Side-chain changes in a minibinder against a putative dUTPase

The target was a putative dUTPase: MIQELVTTDLSKLFRKQHELDTGIIIQHDLYNVDLKQMRRLALFDELAELLNKTKCHKFWSEKQASDREALEKNGADFEDLLEEYVDGWHFLLSIGNDLEVPEIHHGIDIQKDFNAQFDNLLSVISIVCSEVGWLLYVNLYKGLATHYGFTWEQILVAYDKKYEINLERQRNHY

The starting minibinder was: MRKRPLTPEQRQEMEALLASGYREIMRQGLSVNVPEFAALVKEVLSHGLSAEEFERHKARARRKLERIMREAERRAAQ

This is the structural model for those sequences.
């Protein structure tokens, strides 16, 4: 289970994300636009949205949750969390494709709790558009999944679901 | 001042060095202090130098990576 996250072959995900990104570039005529900064900011935006739904930072809220057990007691919507978590993968894969990173990755970085995990991810955002920054981020992001209890299979299924929706949207111009 | 941005070639070489070092740490199943490692990346990628200065810059970065590797090994042994 955790072993499936330690060594990951992202080749199929990179191909699917490349297809989606190519469609966006064509639709918006972005062939000559350097998208590194916008991709970094989009990744940050998704991380912040996931943080907001996790509530590990909301020391003022009765719904504050430092771990999965607290999320469960609070009645958190884990399907919604998984969908938001997968949105982060879309931008992370988009950045990785732009950087042409290797497709097979070893490693996972599991921090003490949600707050430590998000804080470490935040510390990497400014360098995520470099191969080493990307590698740091992907391992931390895989570690974040363990705090929710998401398996790699759950992540792949949720990614494919979102990919099909996005692909259909592009073909129907929604 | 003596410092200037890395050339594209220098940047590519430094990025490869850093990525290779981190991949080796991960391949061995070790961990890093992430904020410290990110700060190293920022420092190493922020300065362009003459060809001679660049080789010393690479050597310094390599020594810092080796120190980070040894620290990771010590944490794993605890």
């Amino acid at each position: 289970m955790i072993q499936e996250l330690v060594t990951t072959d992202l080749s199929k995900l990179f191909r699917k994300q490349h297809e989606l990104d190519t469609g966006i570039i064509i639709q918006h005529d972005l062939y000559n636009v350097d998208l590194k900064q916008m991709r970094r900011l989009a990744l940050f935006d998704e991380l912040a949205e996931l943080l907001n739904k996790t509530k590990c930072h909301k020391f003022w809220s009765e719904k504050q949750a430092s771990d999965r057990e607290a999320l469960e007691k609070n009645g958190a919507d884990f399907e919604d969390l998984l969908e938001e978590y997968v949105d982060g993968w879309h931008f992370l894969l988009s950045i990785g494709n732009d950087l042409e990173v290797p497709e097979i990755h070893h490693g996972i970085d599991i921090q003490k709790d949600f707050n430590a995990q998000f804080d470490n991810l935040l510390s990497v955002i400014s360098i995520v558009c470099s191969e080493v920054g990307w590698l740091l981020y992907v391992n931390l992001y895989k570690g974040l999944a363990t705090h929710y209890g998401f398996t790699w299979e759950q992540i792949l299924v949720a990614y494919d679901k979102k990919y099909e929706i996005n692909l259909e949207r592009q073909r129907n111009h929604y | 001042m003596r410092k200037r941005p890395l050339t594209p070639e220098q940047r590519q070489e430094m990025e490869a060095l850093l990525a290779s070092g981190y991949r080796e740490i991960m391949r061995q199943g070790l961990s890093v202090n992430v904020p410290e490692f990110a700060a190293l990346v920022k420092e190493v990628l922020s300065h362009g130098l003459s060809a001679e200065e660049f080789e010393r810059h690479k050597a310094r970065a390599r020594r810092k990576l080796e120190r980070i590797m040894r620290e990771a090994e010590r944490r794993a042994a605890q």

Binding was never measured; all structures and outcomes here came from computational prediction.

The first mutant, L18V, was predicted to bind more weakly than the starting design, which remained the baseline. Leu18, in the binder's first helix, lay against the target's Val132, and valine kept that contact, while binder Pro35 picked up one with target Ser123. The shorter, branched valine may have fitted less well or suited the helix less, but the contacts did not settle this.

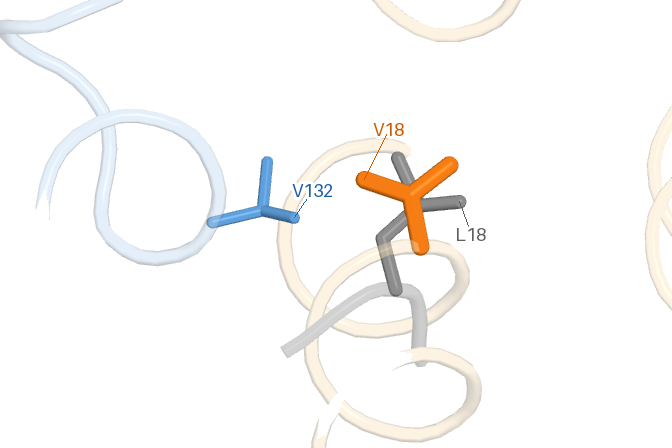
L18V beside target Val132, with the old side chain in gray, the new one in orange and the target in blue. In every panel, a dashed line is a polar contact in that particular model; the discussion ignores those that don't recur across predictions.

With Y22A/V32I/V34A, the modelled interaction got much weaker. Binder Tyr22 had rested on the target's Leu135 and Leu136 and hydrogen-bonded to its Asn139. Val34, in the binder's second helix, had met target Asn120 and Leu140, while the binder's loop residue Val32 only grazed target Leu136. The mutant could not be placed reliably. Trimming two interface side chains to alanine was a plausible cause, though the changes could not be separated.

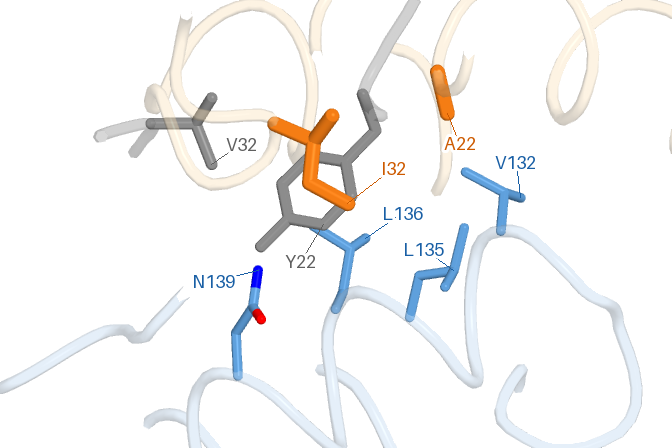
Y22A and V32I with target Val132, Leu135, Leu136 and Asn139.

Y22F/R23Y/V34T underperformed badly in silico and had no dependable binding geometry. Phenylalanine lacked the hydroxyl that had bonded to target Asn139, tyrosine removed the charge that had paired binder Arg23 with target Glu131, and threonine brought a polar group to a position facing target Leu140. Any of these could have contributed.

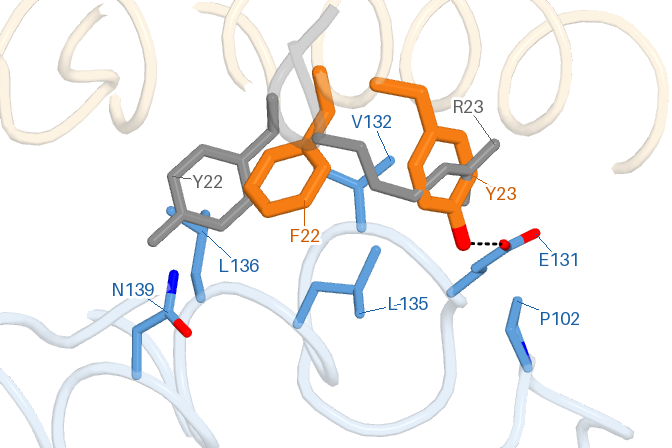
Y22F and R23Y with target residues including Glu131, Leu135, Leu136 and Asn139.

L18E/A38L was predicted to destabilize the complex severely, leaving the binder's position uncertain. Glutamate put a charge where leucine had covered the target's nonpolar Val132. In the second helix, binder Ala38 had only brushed target Ser123 and Ile127, and there may have been too little room for leucine.

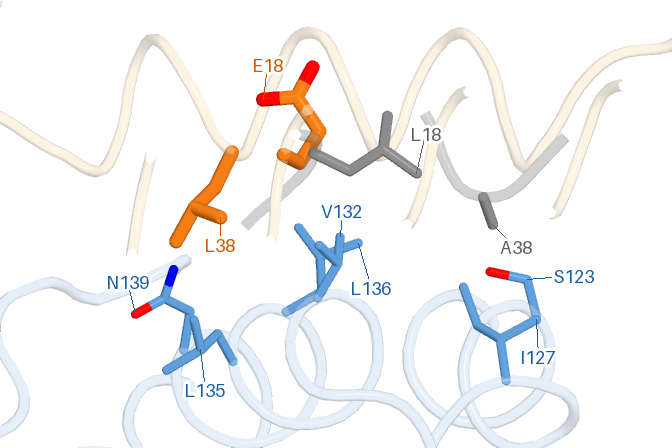
L18E and A38L with target residues including Ser123, Ile127 and Val132.

E15D/M26S was predicted to bind more tightly and became the baseline. Both changes lay in the first helix. Binder Glu15 had simply leaned on target Ser130; the shorter Asp15 also met target Glu131 and hydrogen-bonded to the backbone of that residue and the adjacent Val132. Aspartate is well suited to accepting bonds from exposed backbone amides, with less flexibility to lose than glutamate. Binder Ser26 exchanged methionine's contact with target Gly107 for a hydrogen bond to target Asn139. This mutant alone could not show which change mattered.

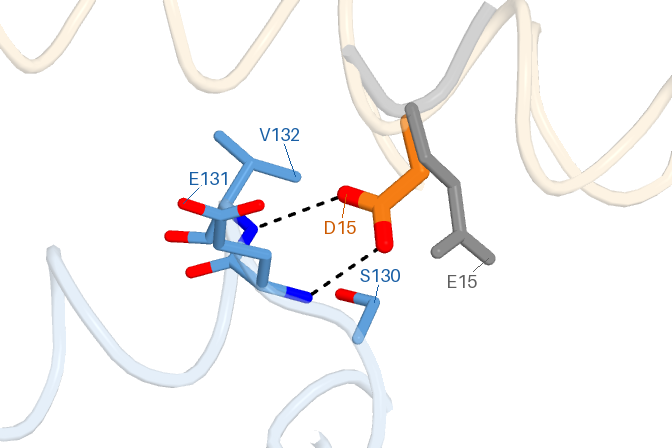
E15D with target Ser130, Glu131 and Val132.

R27Y/P35N was expected to be a much weaker binder than the new baseline. Arg27, in the binder's first helix, had lain against target His106, whereas tyrosine found no lasting partner. Binder Asn35 hydrogen-bonded to target Ser123, which proline had hardly reached, but the bond from binder Ser26 to target Asn139 disappeared. The new hydrogen bond apparently did not make up for the losses.

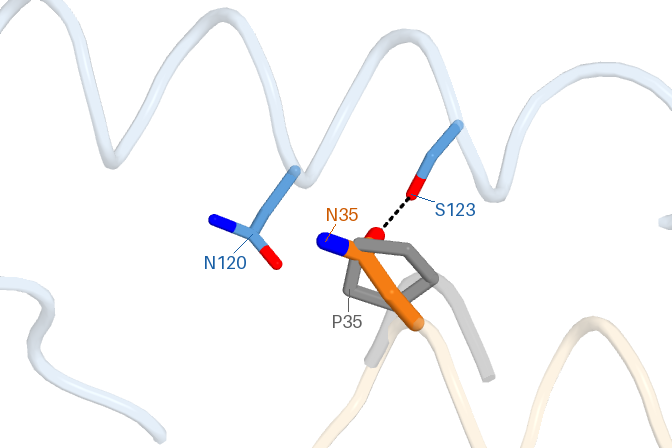
P35N with target Asn120 and Ser123.

S50P outperformed the baseline in silico and was carried forward. This position sat in a binder loop, and neither serine nor proline made a consistent contact with the target. Proline may have stiffened the loop and helped hold the helices in place, but the interface itself offered no explanation.

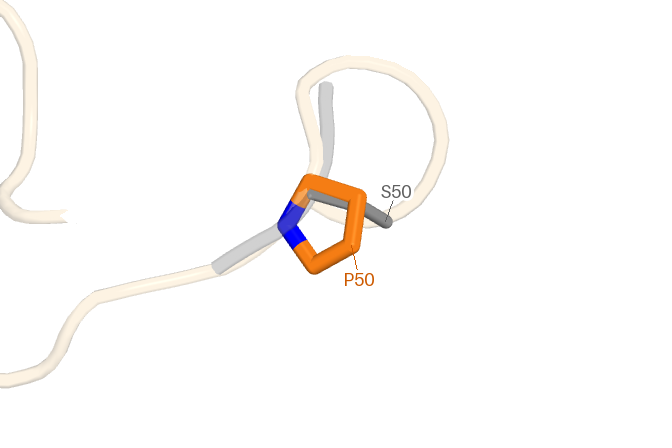
S50P, with no target residue near enough to be drawn.

A19V/V34A/L45N made the modelled interaction far weaker, and no trustworthy arrangement emerged. Ala19, in the binder's first helix, had fitted against target Glu131 and Val132, where valine might have been too bulky. Alanine at binder position 34 offered less surface to target Asn120 and Leu140, and a polar asparagine replaced binder Leu45, which had skimmed target Ser130 and Val132. No single change could be blamed.

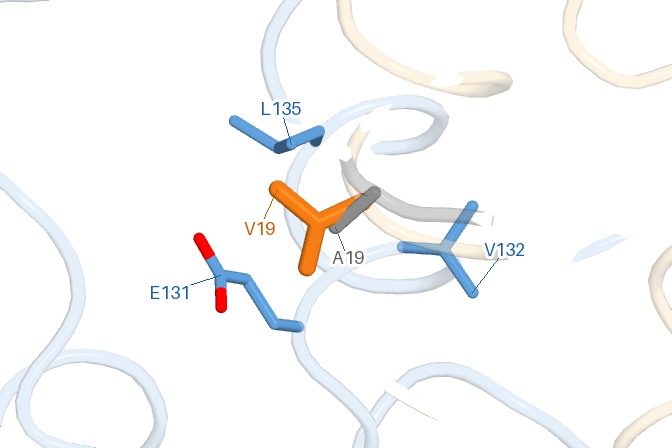
A19V laid onto the earlier design's pose, with target Glu131, Val132 and Leu135.

K42A left predicted binding essentially unchanged and was not kept. Lys42, in the binder's second helix, had hydrogen-bonded to target Ser126 and lain along target Ile127; alanine retained only a faint contact with the latter. That hydrogen bond therefore seemed dispensable, as bonds from flexible side chains competing with water often are.

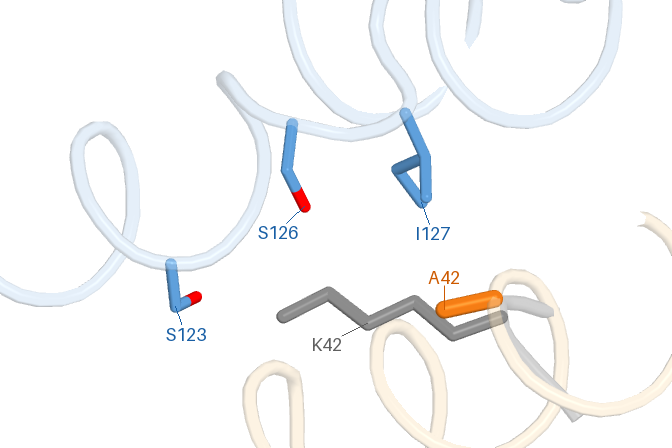
K42A with target Ser123, Ser126 and Ile127.

Y22K/K42R was predicted to bind far more weakly, and the binder could not be positioned with confidence. Lysine replaced the ring that had covered target Leu135 and Leu136 and bonded to target Asn139 with a flexible, charged chain. That looked more damaging than the conservative change near target Ser126 and Ile127, where alanine had been tolerated, although neither change was tested alone.

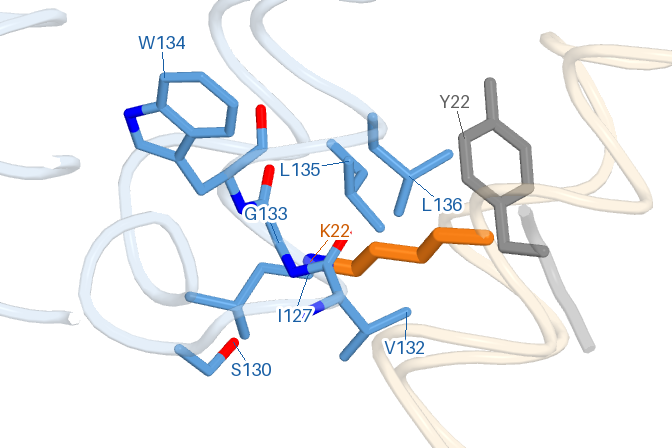
Y22K laid onto the earlier design's pose, with target residues including Val132, Leu135 and Leu136.

S26M, a return to the original residue, performed about as well as the baseline in silico, so serine stayed. Methionine gave up the hydrogen bond to target Asn139 and recovered its contact with target Gly107, while binder Arg23 gained one with target Leu135. Since either residue served, the earlier gain from E15D/M26S probably came mainly from the aspartate.

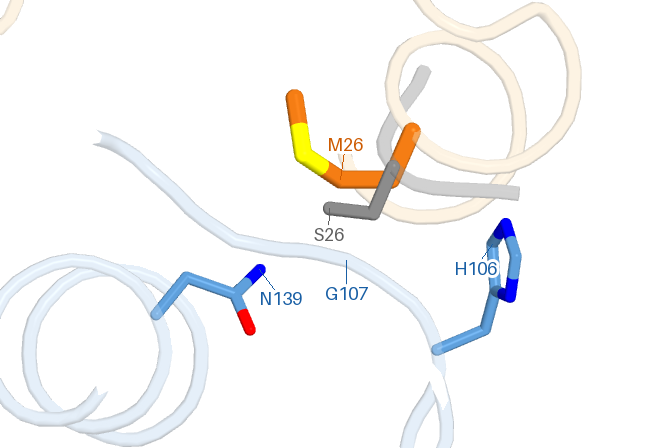
S26M with target His106, Gly107 and Asn139.

R62E made no appreciable difference to the modelled interaction and was not retained. Neither residue at this position in the binder's third helix engaged the target steadily, which probably explained why a charge reversal was tolerated. Elsewhere, binder Arg23 gained contact with target Leu135, and binder Lys42 lost its bond to target Ser126.

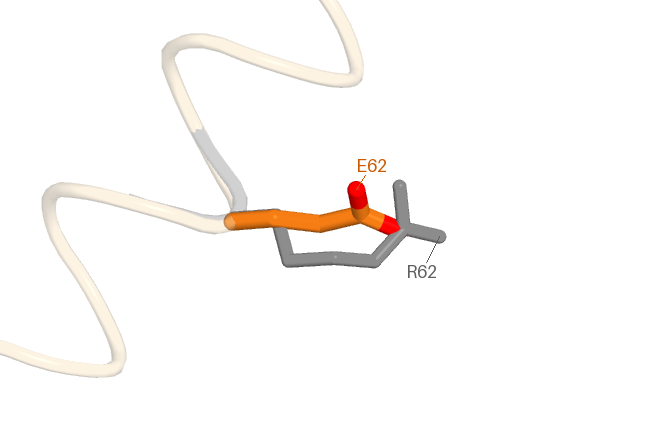
R62E, with no target residue close enough to be shown.

R4P/R27A/P35K was predicted to stabilize the complex, and all three changes entered the baseline. Where binder Pro35 had only grazed target Asn120 and Ser123, the long, positive lysine formed a salt bridge with target Asp119. Binder Ala27 lost arginine's backbone hydrogen bond with target His106, keeping a slight contact, and binder Lys42 lost its bond to target Ser126. Loop position 4 had no regular target contact before or after. The salt bridge was the most obvious explanation, but its effect was not isolated.

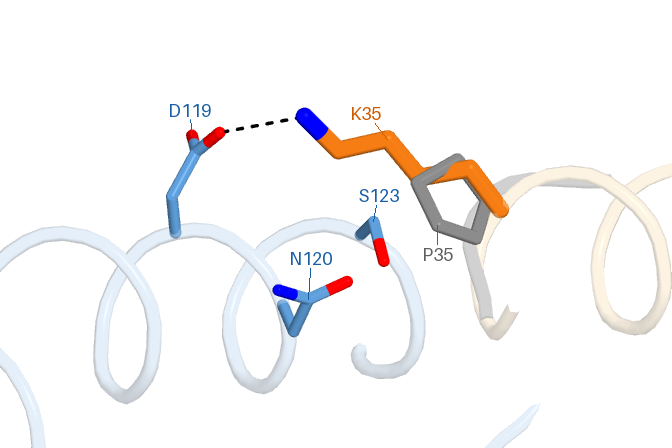
P35K with target Asp119, Asn120 and Ser123.

With R23Y alone, the design was expected to be a far weaker binder. Arg23, in the binder's first helix, had formed a salt bridge with target Glu131, and with tyrosine there the complex could no longer be modelled convincingly. The lost charge pairing, perhaps compounded by a rigid ring, was the likely reason. This change might also have been enough to account for the result with Y22F/R23Y/V34T.

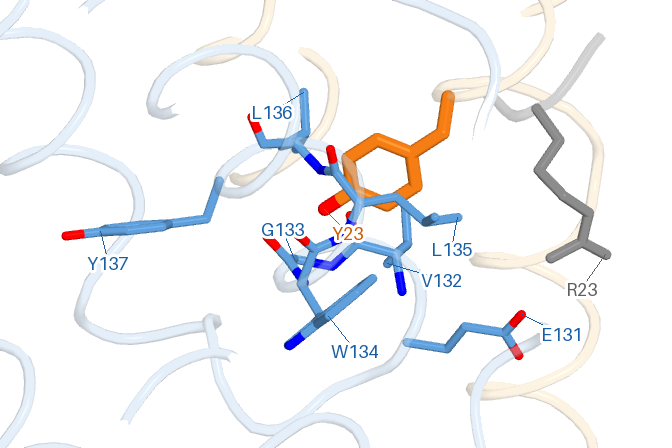
R23Y laid onto the earlier design's pose, with target residues including Glu131, Val132 and Leu135.

D15L/R23H/V34T underperformed by a wide margin in silico. Binder Leu15 lost aspartate's hold on target Ser130, Glu131 and Val132, and binder His23 touched target Leu135 without replacing the salt bridge. Binder Thr34 hydrogen-bonded to target Asn120 but no longer met target Leu140. New contacts, from binder Ser31 to target Asp109 and binder Leu45 to target Ile127, did not compensate, possibly because both polar anchors around target Glu131 had gone.

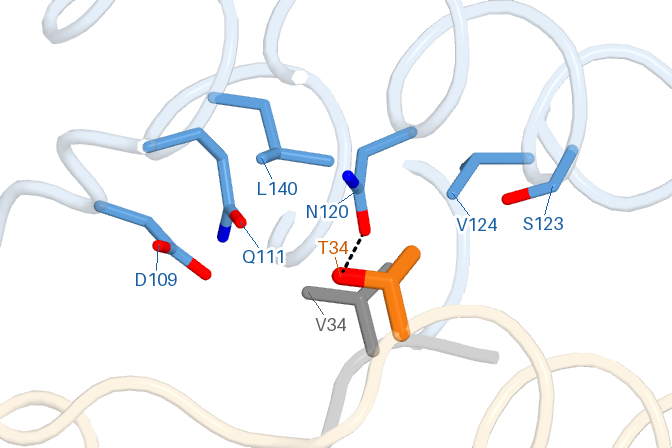
V34T with target residues including Asp109, Asn120 and Leu140.

D15M/Y22L/K42P was predicted to destabilize the complex greatly. Binder Met15 touched target Ser130 and Val132 without aspartate's backbone bonds, and binder Leu22 still covered target Leu135 and Leu136 but could not bond to target Asn139. Binder Pro42 lost contact with target Ile127 and may have distorted the second helix, while binder Ala19 parted from target Val132. Nonpolar contact seemed a poor substitute for the hydrogen bonds, though the proline confounded that reading.

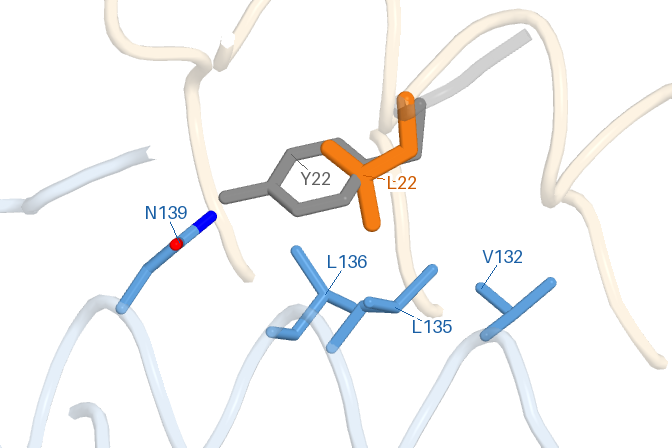
Y22L with target Val132, Leu135, Leu136 and Asn139.

The best design overall carried R4P/E15D/M26S/R27A/P35K/S50P. It had a confidently modelled interface and was predicted to bind far more tightly than the start. Its sequence was: MRKPPLTPEQRQEMDALLASGYREISAQGLSVNVKEFAALVKEVLSHGLPAEEFERHKARARRKLERIMREAERRAAQ

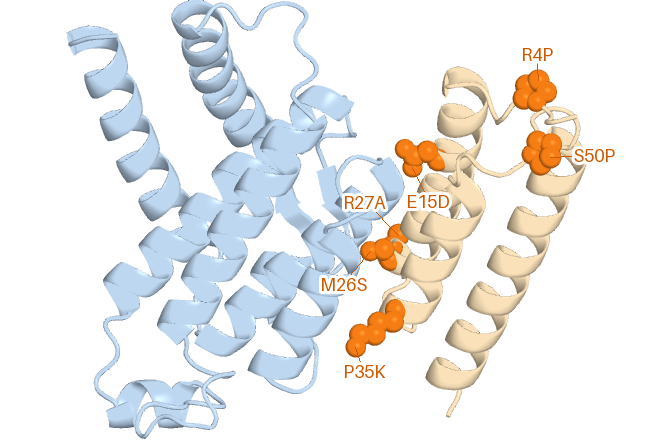
The final complex, with the target in pale blue, the binder in pale orange and the side chains that differ from the start as orange spheres.

Against this target, the predictions favored two helices covering a nonpolar patch, with well-matched polar groups around it. Binder Leu18, Ala19, Phe37 and Val41 surrounded target Val132, with the last two also reaching target Leu136 and Ile127, respectively, and binder Val34 covered target Leu140. Leucine was preferred to valine at position 18. Binder Tyr22 supplied both a ring for target Leu135 and Leu136 and a hydroxyl for target Asn139. Every mutant altering position 22 or 34 fared much worse, though always alongside other changes.

Among the polar positions, the predictions favored a short hydrogen-bond acceptor, aspartate, at binder position 15 for the backbone of target Glu131 and Val132, and arginine at 23 for the charge of target Glu131. Lysine at 35, facing target Asp119, probably helped, and proline at 50 helped from outside the interface. Position 26 accepted serine or methionine, 42 accepted alanine and 62 accepted glutamate. The clearest thing to avoid was trading binder Arg23 for tyrosine. The combined mutants also argued, less directly, against charges at 18 or 22, nonpolar residues at 15, extra bulk at 19 or 38, and proline at 42.